Scientist: What surface does the binder cover on this winged helix-turn-helix transcriptional regulator from an unclassified Haladaptatus?

The target sequence is: MSDDDFPDPEAVLERGRRYRAKLDEYGEAAEKETITELFTLLGRAYALPVLHTFSWSDEPLRFSDLEDRLDVSPTTLSKRLSELTEAGLLTRRSYDEIPPRVEYEPTGAADDLAPVFIHLYEWASVHDLDGEE

The starting minibinder is: MRRRRYEGISRRFLKIVYDYLVEEFKPYLEILREKFGVDIDIEDLVDYVFSQLEGVDPQDAEPEIAKRAIEVKKWLKDLIEELARR

Modelled complex:
């Protein structure tokens, strides 16, 4: 087996460092409390499911749209939407209509979480303690 | 953009994931092209990954993408190793 044509290990490690640097920019630039608080929020019931629903919509979503797509109580959904909005992951807009229309959409910060979680899933697959790779 | 054939998936999600996949696959494709004269269209690899999202619940999209990205990278690495043995 020729080793001259395998990816350079240092290049692979450098790619990982660049990816991590991009992740750090989002956490530091926002001056959010801590990464711990972010992961605590995202670990709450339906926090990630609410965010993932927007991956299947180009349009802002109303409370009823989210309720219909998720098997979640209105009380829980209301809390998650408020928390995600306050954390800067959603934008809430109220339109002056009769009755008032309220819509949510993800911010750029929320959209940028997709590559973060994909990388975490890859990491988890590589480090499967039962899977020996 | 081919991403539109994947109905229901937002353009924002497609673009962000597309860019991620391009960065993940590109180094292997550069090796294949430069060292072995093999030209693999990166769009075919990305389309493969997105095709695996048909019928996938939104909650499972990211782990499915991760699974398929690992699969493609393994295939690319195996191809490089095979060509290096010739």

Colleague: Mainly two helical stretches and a loop. One target stretch carries H52, F54, S55 and W56, followed by loop residues S57 and D58. The other runs from D111 to E122 and includes nonpolar A114, P115 and I118. The binder lays its first and third helices across them. All structures and outcomes here are computed, and none comes from an experiment.

Scientist: Is F13→M + A61→R in the binder an upgrade?

Colleague: Yes, a predicted upgrade. Flexible M13, in the first helix, keeps phenylalanine's contacts with the target's S55, W56 and A114 and adds D111. Position 61, in the third helix, touches target W56 either way. The binder also shifts, so credit is hard to assign. Both mutations carry forward.

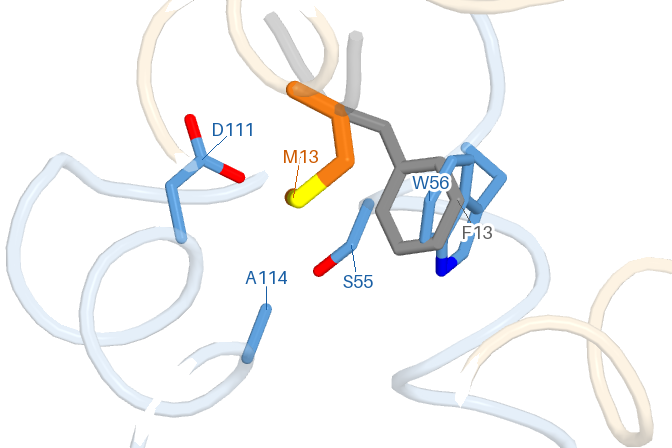
F13→M near target S55, W56, D111 and A114, with the old side chain gray, the new one orange and target residues blue. In every panel, a dashed line is a polar contact in that particular model; only those that persist from model to model count as bonds in the text.

Scientist: How does binding shift, if at all, with R12→Y?

Colleague: Sharply downward from the best design so far, in the prediction. R12 forms a salt bridge with target D111 and hydrogen bonds to the target backbone at S55 and S57. With tyrosine, no reliable bound arrangement emerges, probably because it lacks arginine's charge and multiple hydrogen-bond donors.

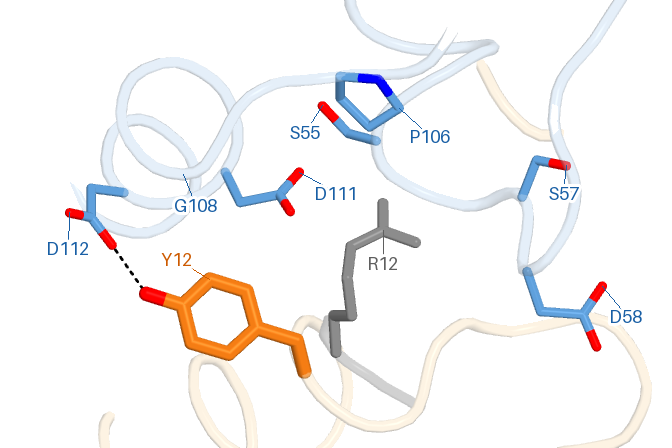
R12→Y near target S55, S57 and D111.

Scientist: Does D39→E + E62→F reduce binding?

Colleague: No, it greatly increases predicted binding. Loop position 39 has no lasting target contact either way, so position 62, in the third helix, is the likelier cause. Glutamate there hydrogen-bonds to target H52 but puts a charge among W56, A114, F117, I118 and Y121. Phenylalanine touches all of these plus S55, and plausibly suits such a nonpolar pocket better. This becomes the best design so far.

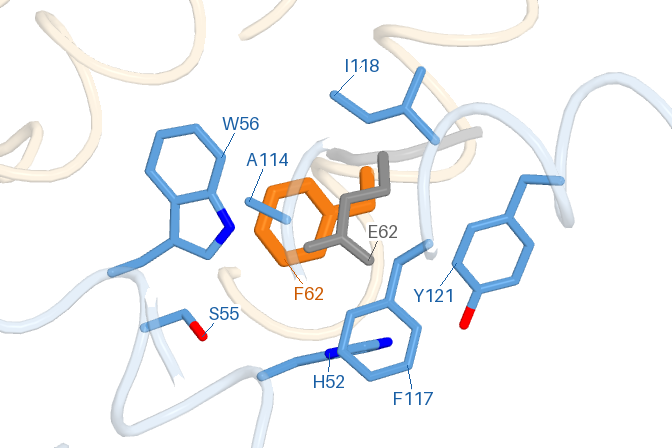
E62→F among target H52, W56, F117, I118 and Y121.

Scientist: Is P58→Q an upgrade?

Colleague: No, more of a predicted sidegrade. Both residues rest on target W56 from the third helix. Glutamine adds hydrogen bonds to the W56 backbone and target R69, while binder S10 loses one to target D58. The extra bonds bring no net gain, and proline stays.

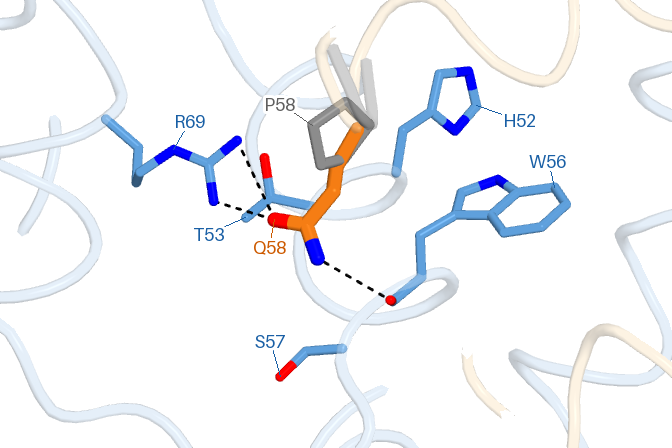
P58→Q near target W56 and R69.

Scientist: Which way does binding move, if at all, with F62→W + A66→R?

Colleague: Far downward, by the prediction, with no dependable placement on the target. Tryptophan may overfill the pocket F62 occupies, or arginine may crowd the spot where A66 meets the target's I118, Y121 and E122. Neither mutation is kept.

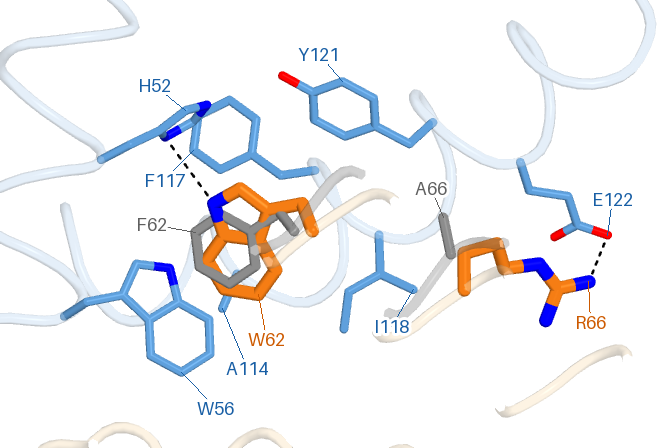
F62→W + A66→R near target W56, I118, Y121 and E122.

Scientist: Does L53→I + A66→V weaken binding?

Colleague: Yes, predicted binding falls. Position 53, in the second helix, still touches target W56, but V66 loses alanine's contact with target I118. The binder shifts, and its S10, R11 and R12 each lose a hydrogen bond. Branched valine may fit poorly, though isoleucine could contribute. Both are dropped.

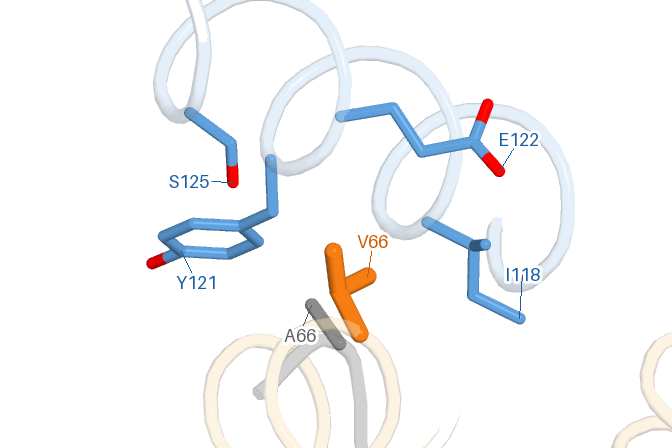
A66→V near target I118, Y121 and E122, with the old binder overlaid on the new pose.

Scientist: Is S10→P an upgrade?

Colleague: Yes, it is predicted to be. Serine, in the loop before the first helix, touches target W56 and hydrogen-bonds to D58. Proline lies against the target's W56, S57 and D58. That bond goes, as does one from binder R11's backbone, but broader packing and a stiffer loop may outweigh them. This is now the best design so far.

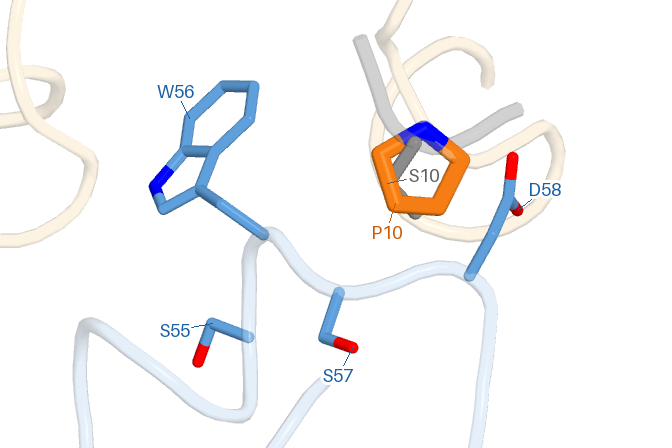
S10→P beside target W56, S57 and D58.

Scientist: Can you tell me whether binding shifts with F62→T + I65→S?

Colleague: Predicted binding drops steeply. T62 hydrogen-bonds to target W56 but no longer reaches H52, S55 or A114. One helical turn along, S65 gives up isoleucine's hold on target W56 and I118. Two small polar side chains probably leave this nonpolar patch underfilled, so F62 and I65 stay.

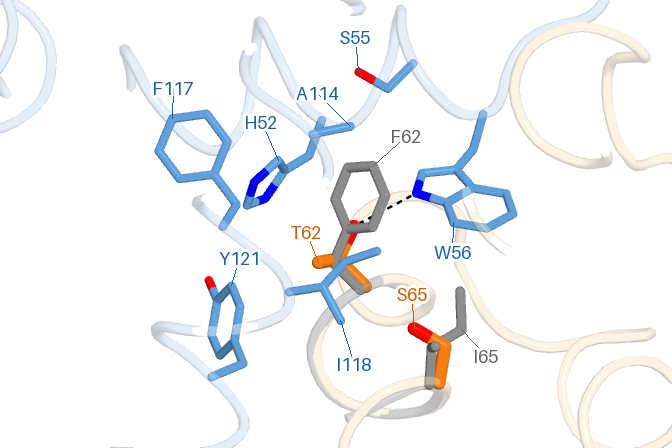
F62→T + I65→S near target W56, F117, I118 and Y121.

Scientist: Does Y20→F + R61→A reduce binding?

Colleague: No, predicted binding holds. F20, in the first helix, loses tyrosine's hydrogen bond to target E122 but still covers P115, I118 and H119. A61 still touches target W56. Unless the effects cancel, neither the hydroxyl nor the arginine matters much. The best design so far is unchanged.

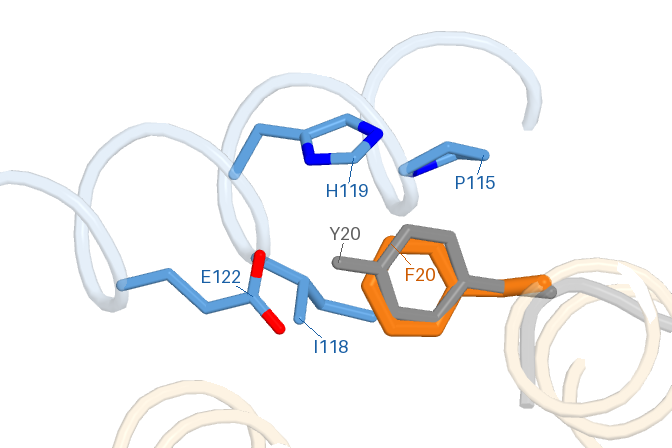
Y20→F beside target P115, I118, H119 and E122.

Scientist: Would E43→D be an upgrade?

Colleague: No, a sidegrade in the prediction. This second-helix position keeps its charge and makes no persistent target contact with either residue. E43 stays.

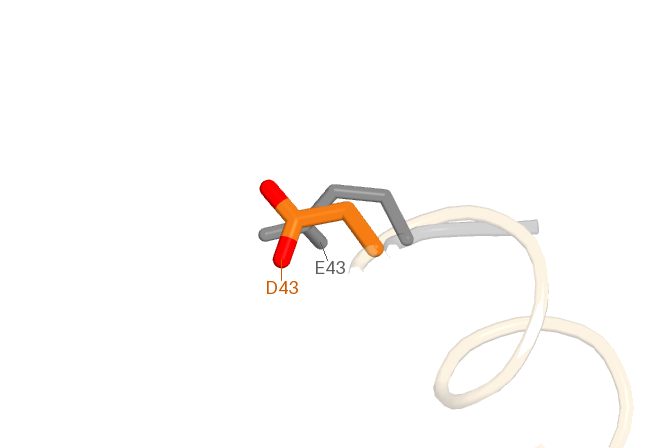
E43→D, with no target residue close enough to draw.

Scientist: How does binding respond, if at all, to E24→L + P63→F?

Colleague: It is expected to shift downward. Leucine removes a negative charge near target E122, which should help, but only grazes that residue. F63 meets target Y121, as proline does. Binder Y20 loses target H119 and binder P58 loses target W56, so replacing rigid proline might unsettle the fit, but the contacts don't establish a cause. Neither carries forward.

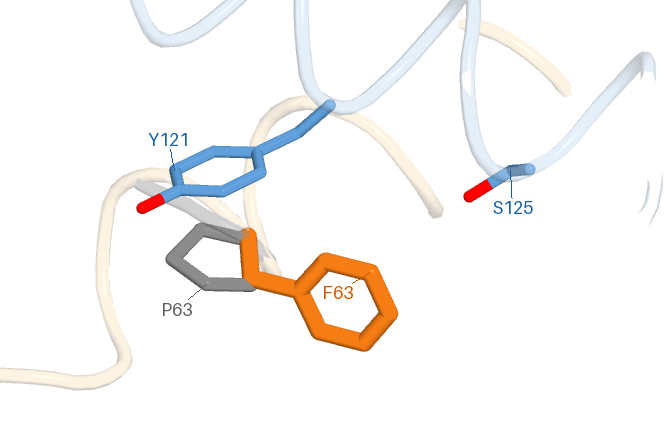
P63→F near target Y121 and S125, with the old binder overlaid on the new pose.

Scientist: Does R61→Y + A66→M cut binding?

Colleague: Yes, heavily, according to the prediction. Y61 still touches target W56, and M66 keeps alanine's three partners, but binder V17 and L53 lose W56. The added bulk may disturb the surrounding packing, though either mutation could be responsible. Both are set aside.

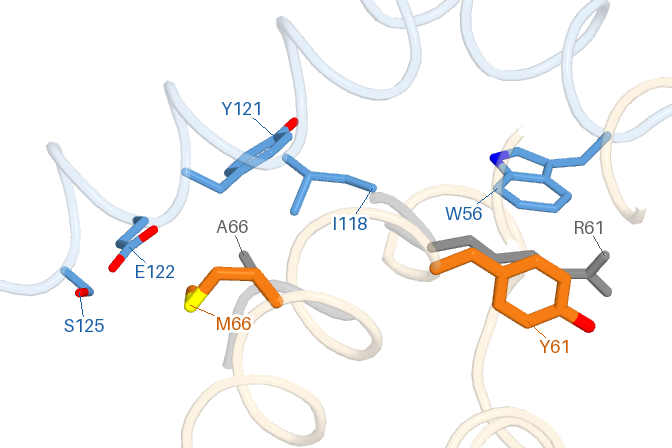
R61→Y + A66→M near target W56, I118, Y121 and E122.

Scientist: Is I16→Y + R61→M an upgrade?

Colleague: No, a predicted downgrade. I16, in the first helix, sits on target D111 and P115. Tyrosine adds A114 and a hydrogen bond to D112, while M61 stays on target W56. Yet binder Y20 loses target P115 and binder L53 loses target W56, so the new contacts may come at the expense of existing ones. The pair is dropped.

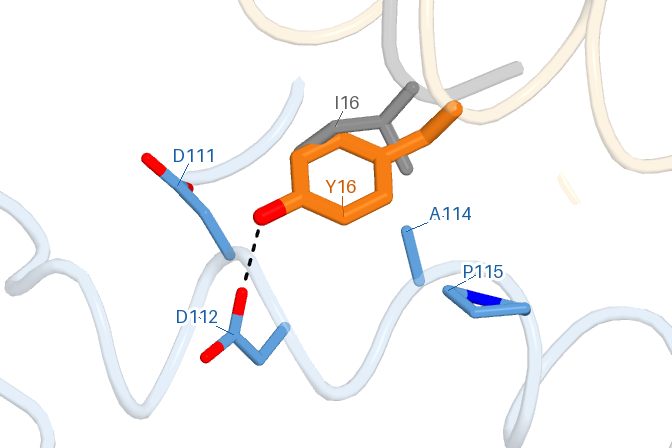
I16→Y near target D111, D112, A114 and P115.

Scientist: What shift in binding, if any, comes with R12→K + A66→Y?

Colleague: A large predicted fall. Lysine is positive too, yet only brushes target D111, losing the salt bridge and the hydrogen bonds to the target backbone at F54, S55 and S57. Y66 gains a hydrogen bond to target S125 but leaves I118 and Y121. Both changes may hurt, and neither is kept.

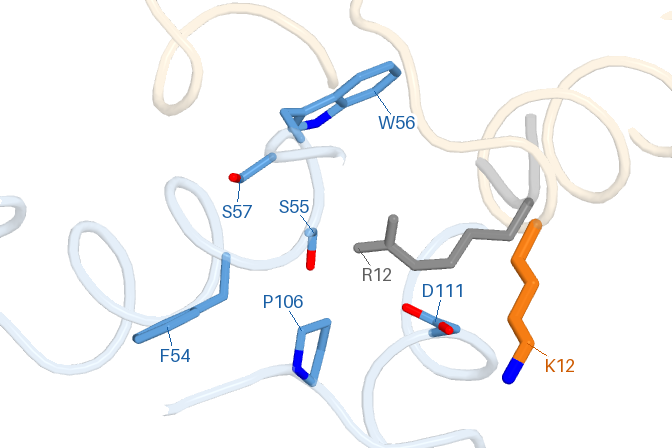
R12→K near target F54, S55, S57 and D111.

Scientist: Does R61→V + F62→H reduce binding?

Colleague: Yes, predicted binding is much weaker. V61 still meets target W56, and H62 keeps all of phenylalanine's partners except S55. Binder M13 loses target S55 and A114. Histidine's more polar ring may suit the pocket poorly, and valine is less at home in a helix. R61 and F62 remain.

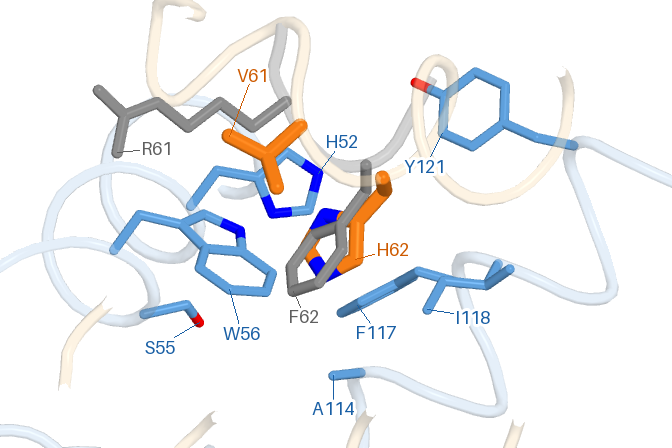
R61→V + F62→H near target H52, W56, F117 and Y121.

Scientist: Is I16→T + I65→F an upgrade?

Colleague: No, a large predicted downgrade. Smaller T16 keeps target P115 but loses D111. F65 touches target W56 and I118 as isoleucine does, while binder M13 loses target A114 and binder P58 loses target W56. Too little bulk at 16 or too much at 65 could explain it, so both isoleucines stay.

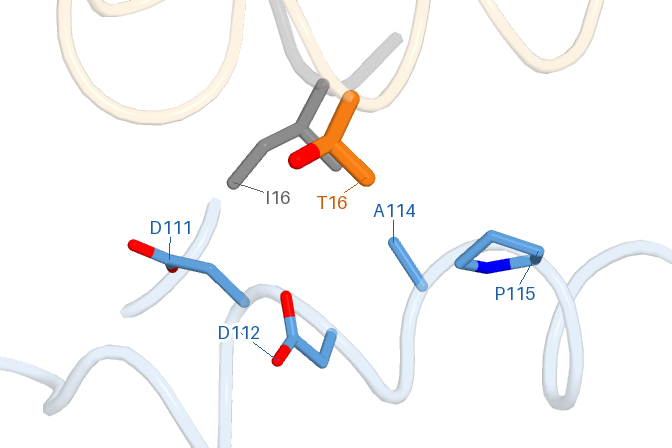
I16→T near target D111 and P115, with the old binder overlaid on the new pose.

Scientist: Which design comes out best overall?

Colleague: The one with S10→P + F13→M + D39→E + A61→R + E62→F. It is predicted to bind far better than the start, with a confidently modelled interface.

Its sequence is: MRRRRYEGIPRRMLKIVYDYLVEEFKPYLEILREKFGVEIDIEDLVDYVFSQLEGVDPQDRFPEIAKRAIEVKKWLKDLIEELARR

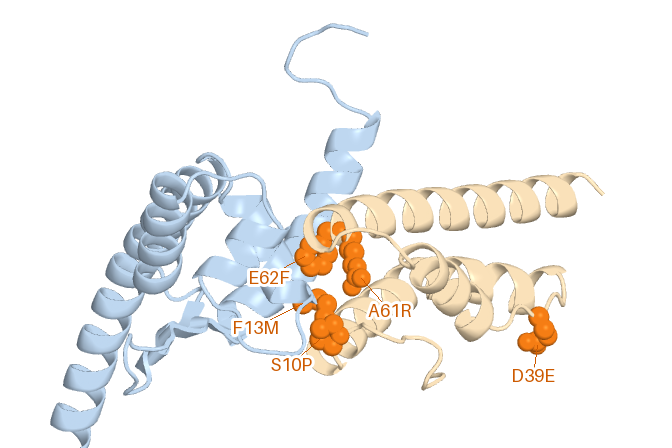
The final complex, with the target pale blue, the binder pale orange and side chains that differ from the start as orange spheres.

Scientist: So what does this target want from a binder?

Colleague: The predictions favor phenylalanine at binder position 62, in the pocket lined by the target's W56, A114, F117, I118 and Y121. They favor arginine at 12, bridging target D111 and the backbone from F54 to S57, and proline at 10, against the target's loop. Around these, the best design has medium nonpolar side chains at 13, 16 and 65, an aromatic ring at 20 and small alanine at 66. The predictions argue against replacing R12, even with lysine, against a polar or larger residue at 62, and against enlarging 66. Most of that evidence comes from paired mutations, so individual blame is uncertain. Extra hydrogen bonds alone bring no dependable predicted gain, especially when nonpolar packing is lost.